# Side-chain substitutions in a minibinder against Cas2

The site on this Cas2, a CRISPR-associated endoribonuclease from Erysipelotrichaceae, mixes methionines and aromatic rings with charged side chains and exposed backbone. A 92-residue minibinder has to cover the greasy patches without leaving the polar groups beside them unpartnered. Structures and binding changes alike reflect a prediction model's assessment of each variant, not measurement.

Target sequence: MRLMVAFDLPMVSKRDKRVYTKFRKFLMDDGFIMMQFSVYTRFCRNQADADKHIQRVKSNSPDTGNVRILSITEKQFEDMLLIVGTAIPTGREVDKKFTLVIE

Starting binder: MFFVRIKAFIKGYRFTFIANDEGEAILAVMPESNAEDLLMYYKKDGENYKPLYEIDDKKEKKEIKKIIKKYLDLFKKIAKEKLEEQEKEANQ

The predicted pose of the binder on its target:
Amino acid sequence: MRLMVAFDLPMVSKRDKRVYTKFRKFLMDDGFIMMQFSVYTRFCRNQADADKHIQRVKSNSPDTGNVRILSITEKQFEDMLLIVGTAIPTGREVDKKFTLVIE
Amino acid sequence: MFFVRIKAFIKGYRFTFIANDEGEAILAVMPESNAEDLLMYYKKDGENYKPLYEIDDKKEKKEIKKIIKKYLDLFKKIAKEKLEEQEKEANQ
Repeated sequence: MRLMVAFDLPMVSKRDKRVYTKFRKFLMDDGFIMMQFSVYTRFCRNQADADKHIQRVKSNSPDTGNVRILSITEKQFEDMLLIVGTAIPTGREVDKKFTLVIE
Repeated sequence: MFFVRIKAFIKGYRFTFIANDEGEAILAVMPESNAEDLLMYYKKDGENYKPLYEIDDKKEKKEIKKIIKKYLDLFKKIAKEKLEEQEKEANQ
């Protein structure tokens, strides 16, 4: 199970930038990783773990802009398509049991 | 912004290593047979990987950590190479 957080925060003032930086730091400290600007993902053990992290995001979200959360399966995340951009397909066999997946 | 995902299947475990060009990285470990069953979860914190979750079974935890010690540097090296390739292509 995986959470995806997508957000759109104002970036006009110095305060806006501090709010943005603080929210990003919270996400990173809570175990999220950025996959593209304003889109972060986290692995969750189960629904109860996901609900805990959803509550933490709610408590740490700024009161400006938009913050959205989607819960998906690991299979759905693995099946995500790269429609625009360059992926270099590379298969490596290391010790006959190693696969590389490129985003 | 660049993002790399590496999957490796070693001794009945699935290792998923994800890194980006912002210096962030995570390592997740699941049974090979079930990618939804999280056994171990680490987030990079400086030069070290901070545990966010580890199973309680001491024997299995020790076995998984032994594999991590053997392969983590390889995952890091491969991810760095792929991030650099993506950056060069974006500059063309």

Each step alters the parent sequence, meaning the best binder so far, and is compared with it. A variant is carried forward only where stated.

## Step 1: K to I at position 7

This first-strand substitution leaves predicted binding about the same. Binder K7 lies against target V101, whereas I7 makes a backbone hydrogen bond with it, which needs no particular side chain. Binder Y71 loses its hydrogen bond to target D95, so gain and loss may cancel.

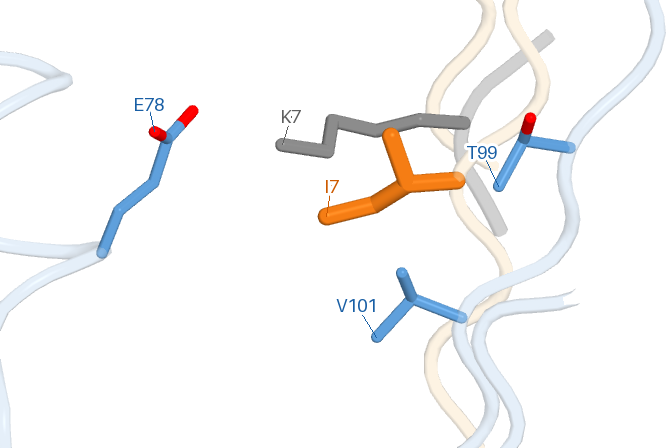
K to I at position 7 with target E78, T99 and V101; in close-ups the old side chain is gray, the new one orange and the target blue. These views use one predicted model apiece and draw its polar contacts as dashes; a bond that most other predictions lack is treated as absent in the text.

## Step 2: Y to A at position 41

The alanine variant performs comparably in silico. Binder Y41, in the fourth strand, hydrogen-bonds to the backbone of target G31 and rests on R42 and F43, while A41 keeps no consistent contact. New contacts may compensate: binder K43 and L52 reach target G31, and binder R5 bonds to the backbone of target F77.

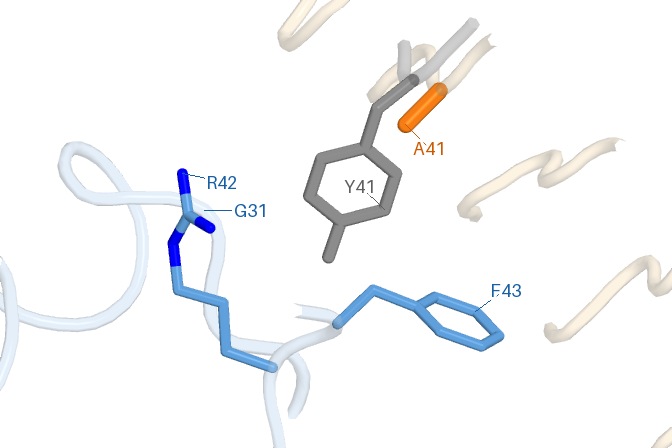
Y to A at position 41 with target G31, R42 and F43.

## Step 3: F to M at position 3

This variant is predicted to bind more tightly and becomes the parent sequence. Both side chains sit against target M35 from the first strand, and binder Y41 gains a hydrogen bond to the backbone of target F43. Flexible methionine may fit here more easily than a rigid ring.

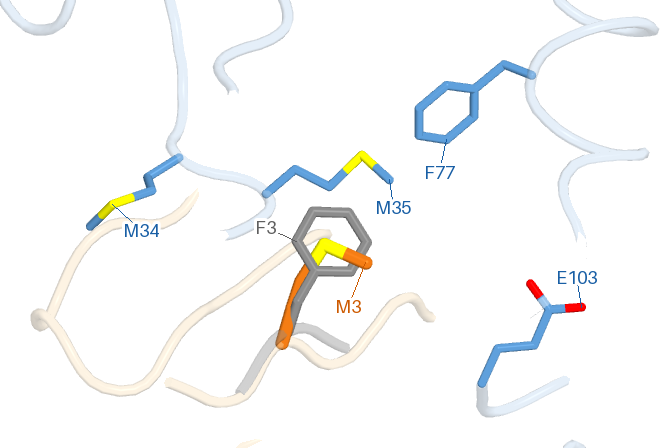
F to M at position 3 with target M34, M35, F77 and E103.

## Step 4: F to D at position 2, I to F at position 6

The pair underperforms in silico. Binder loop residue F2 only grazes target T86, and D2 has no lasting contact. In the first strand, F6 keeps isoleucine's contact with target L100 and adds I102, while binder K7 gains a salt bridge to target E103. These gains do not explain the decline, and neither substitution is isolated.

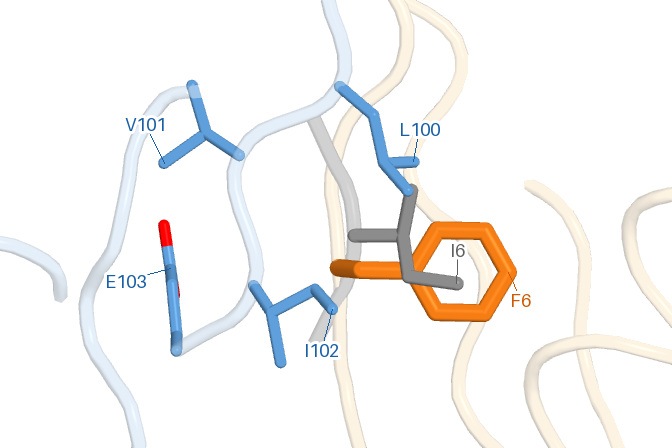
I to F at position 6 with target L100, V101, I102 and E103.

## Step 5: F to Y at position 9, E to P at position 36

Predicted binding becomes much weaker. Either ring at binder position 9 merely brushes the target around F98. Binder loop residue E36 hydrogen-bonds to the backbone of target M1 and E74 and lies against T73 and E74, whereas P36 just skims target M1. Proline lacks both a polar side chain and a backbone NH, making it the likelier cause, though it is not tested alone.

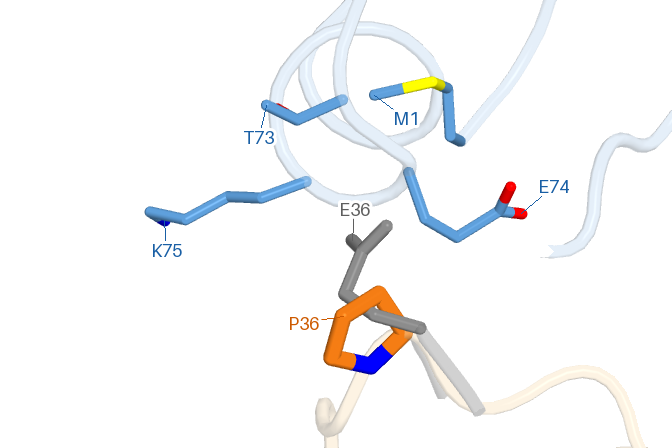
E to P at position 36 with target M1, T73, E74 and K75.

## Step 6: V to I at position 4, K to D at position 43

Together these underperform by a wide margin in silico. Binder position 4 stays at the fringe of target I102 and E103. Binder K43, in the fourth strand, lies along target M28 and G31 and hydrogen-bonds to the F32 backbone; D43 keeps only faint contact. Short, negative aspartate cannot donate to a backbone carbonyl, a plausible cause, although the two substitutions are not separated.

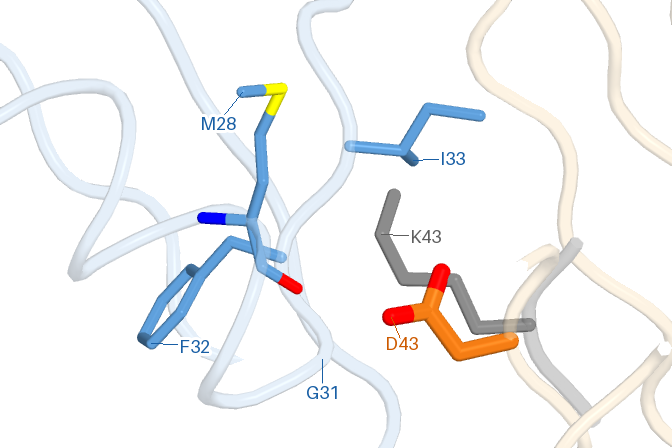
K to D at position 43 with target M28, G31, F32 and I33.

## Step 7: Y to H at position 71, F to T at position 75

The double variant is predicted to bind more weakly. In the binder's helix, position 71 trades a marginal contact with target D95 for one with F98. Binder F75 rests on target F98, but T75 does not, and binder L74 also leaves that ring. Reduced hydrophobic cover may be responsible, with each substitution's share unknown.

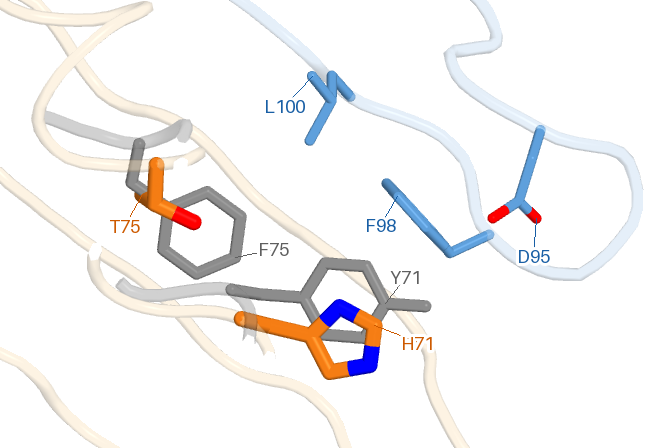
Y to H at position 71 and F to T at position 75 with target D95, F98 and L100.

## Step 8: K to L at position 7

Leucine makes little difference in silico. In this parent, binder K7 only skirts target E78 and T99 through V101, and L7 is similarly peripheral. Together with the isoleucine result, this suggests that the charge is dispensable in these backgrounds.

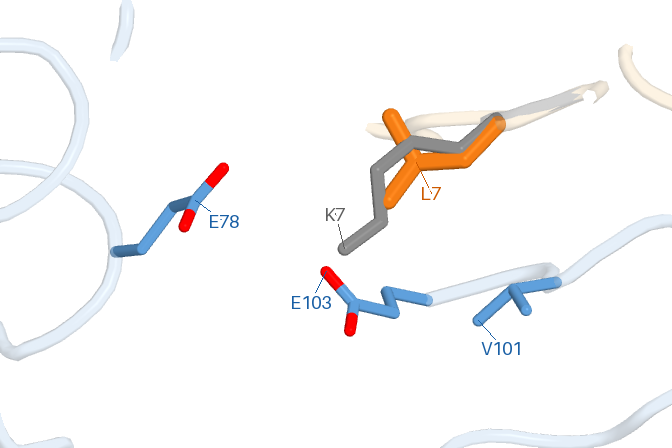
K to L at position 7 with target E78, V101 and E103.

## Step 9: F to Y at position 2, I to E at position 18

This pair strongly outperforms the parent sequence in silico and replaces it. Binder Y2 makes no persistent contact. In the second strand, binder I18 lies against target I33, whereas E18 forms a salt bridge with target R2. Binder M3 now also covers target I33, binder K7 pairs with target E103, and binder L38 reaches target C44. Pairing the arginine while keeping I33 covered is an appealing explanation, but a contribution from Y2 cannot be excluded.

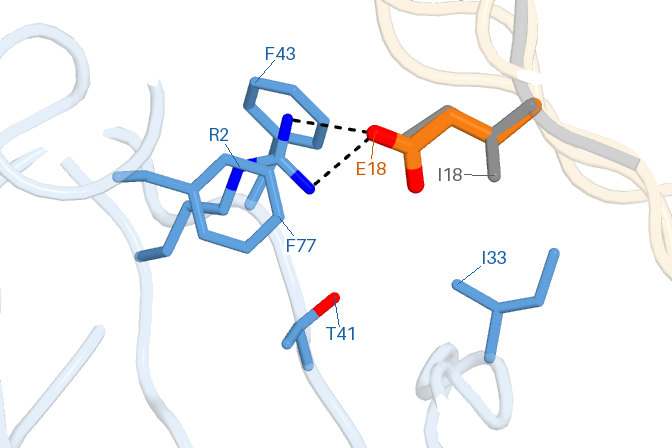
I to E at position 18 with target R2, I33, T41, F43 and F77.

## Step 10: K to Q at position 43

The variant is predicted to bind far more weakly, and the model cannot place it reliably. Binder K43 contacts target M28, G31 and the F32 backbone. Glutamine can donate hydrogen bonds but, like aspartate, is shorter and lacks positive charge, so reach or charge probably matters here.

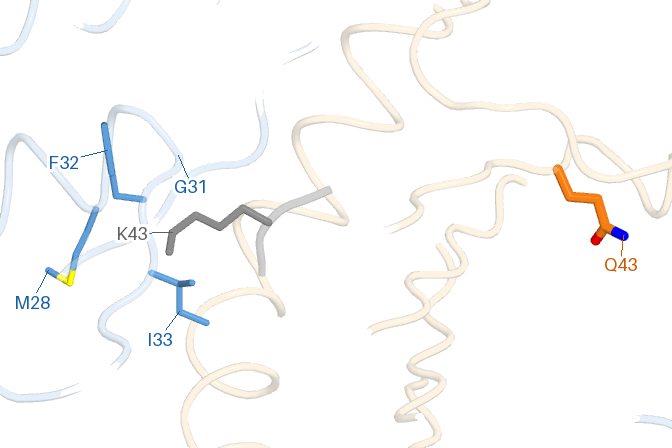
K to Q at position 43, overlaid on the parent's pose, with target M28, G31, F32 and I33.

## Step 11: K to L at position 82

Predicted binding is essentially unchanged. On the binder's helix, L82 settles against target I102, which K82 scarcely reaches. Binder I78 loses that same contact, so one hydrophobic partner may simply replace another.

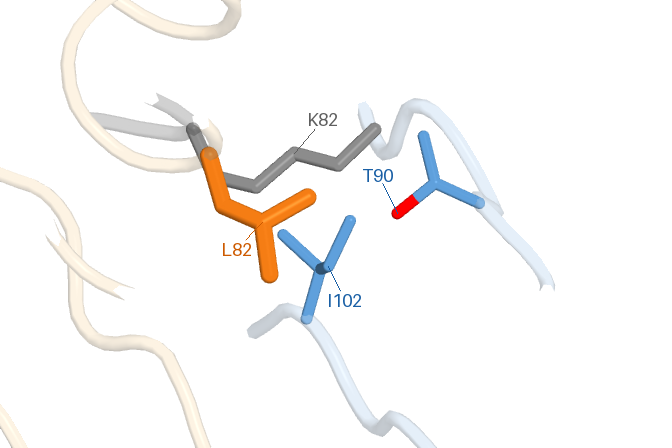
K to L at position 82 with target T90 and I102.

## Step 12: M to F at position 3, E to K at position 84

The combination underperforms severely in silico, leaving its placement uncertain. Binder M3 spans target I33 and M35, while E84, in the helix, has no regular target contact. Restoring phenylalanine fits step 3 in direction, but the starting binder accommodates that ring, so the changed background or the charge reversal may contribute.

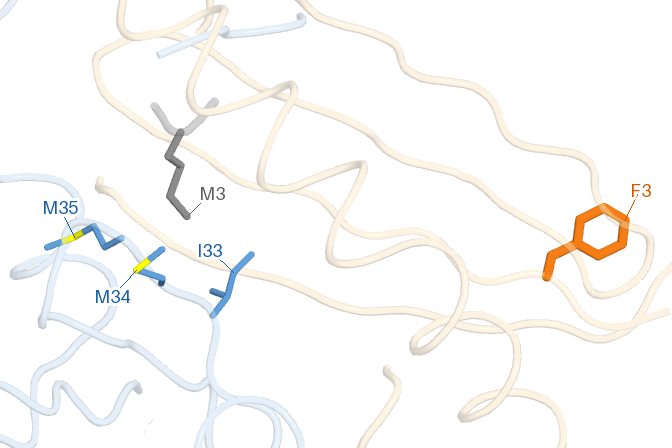
M to F at position 3, overlaid on the parent's pose, with target I33, M34 and M35.

## Step 13: M to F at position 30

With phenylalanine, the binder is predicted to bind more weakly. This third-strand position touches target F43 either way, but binder T16 loses target F43, binder L38 loses target C44, and binder E36 loses its bond to the target K75 backbone. The bulkier ring may displace neighboring contacts.

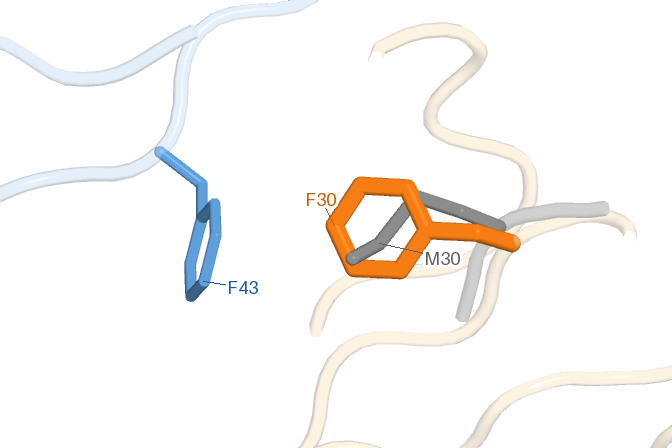
M to F at position 30 with target F43.

## Step 14: E to Q at position 24

This third-strand substitution underperforms sharply in silico, with no dependable binding geometry. Binder E24 lies against target M28 and I33 and hydrogen-bonds to the M34 backbone. Glutamine is nearly the same size, which suggests that the carboxylate, a stronger hydrogen-bond acceptor, is what counts.

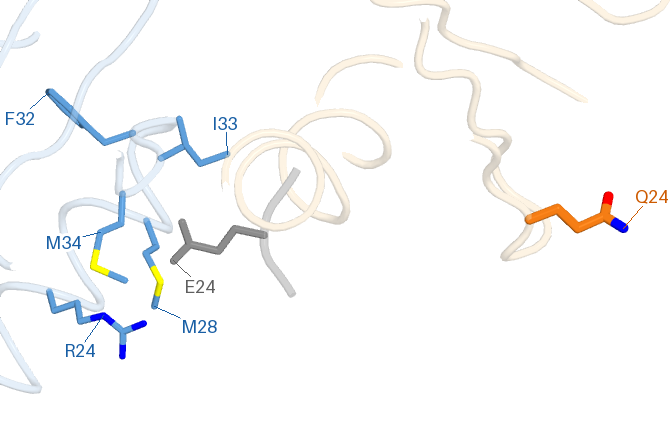
E to Q at position 24, overlaid on the parent's pose, with target R24, M28, F32, I33 and M34.

## Step 15: D to E at position 21

The variant matches the parent sequence in silico. Neither acid holds a target contact from this binder loop, so the extra methylene presumably goes unnoticed.

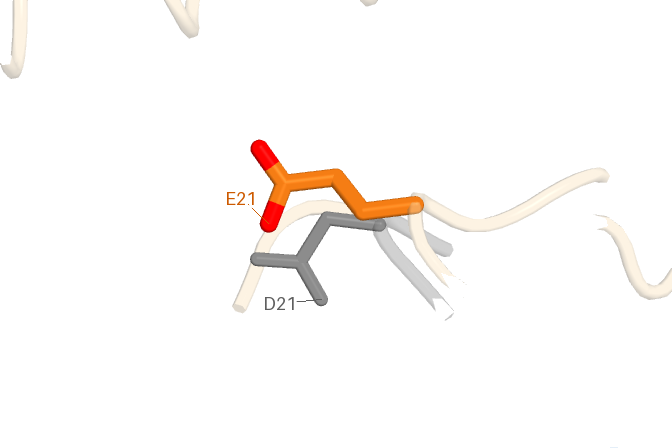
D to E at position 21, with no target residue close enough to draw.

## Step 16: E to M at position 22

Much weaker binding is predicted, and the complex cannot be modelled with confidence. Binder loop residue E22 rests on target M34, a contact that methionine might seem to suit, so the parent's contacts do not explain the loss. In the starting complex E22 also forms a salt bridge with target R24, hinting that charge matters.

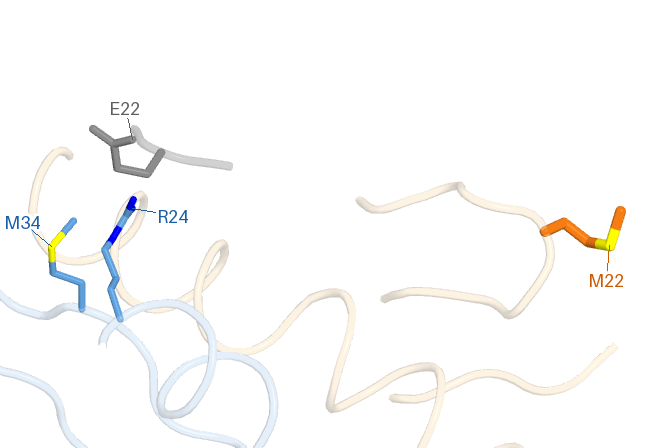
E to M at position 22, overlaid on the parent's pose, with target R24 and M34.

## What the predictions favor at this site

The best design carries F to Y at position 2, F to M at position 3 and I to E at position 18. Its interface is confidently modelled, and it is predicted to bind far more tightly than the starting binder.

Final binder: MYMVRIKAFIKGYRFTFEANDEGEAILAVMPESNAEDLLMYYKKDGENYKPLYEIDDKKEKKEIKKIIKKYLDLFKKIAKEKLEEQEKEANQ

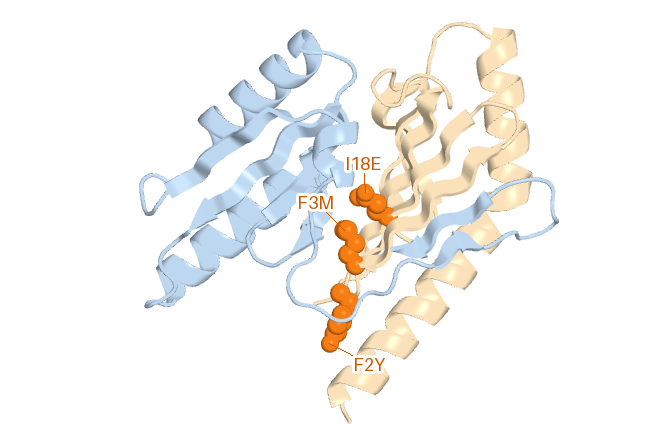
The final complex, with the target pale blue, the binder pale orange and the side chains that differ from the start as orange spheres.

The predictions favor flexible hydrophobic side chains over phenylalanine at two binder positions: M3 against target I33 and M35, and M30 against target F43. They also favor specific charged residues nearby: binder E24 at the target M34 backbone, E22 beside it, and K43 at the target F32 backbone. Neutral replacements at these three positions are the clearest thing to avoid, even when they look conservative.

Paired substitutions give less certain support for binder E18 opposite target R2, E36 near target M1 and E74, and aromatic helix residues near target F98. Binder positions 7, 21, 41 and 82 tolerate the replacements tried, and extra contacts alone do not guarantee tighter predicted binding.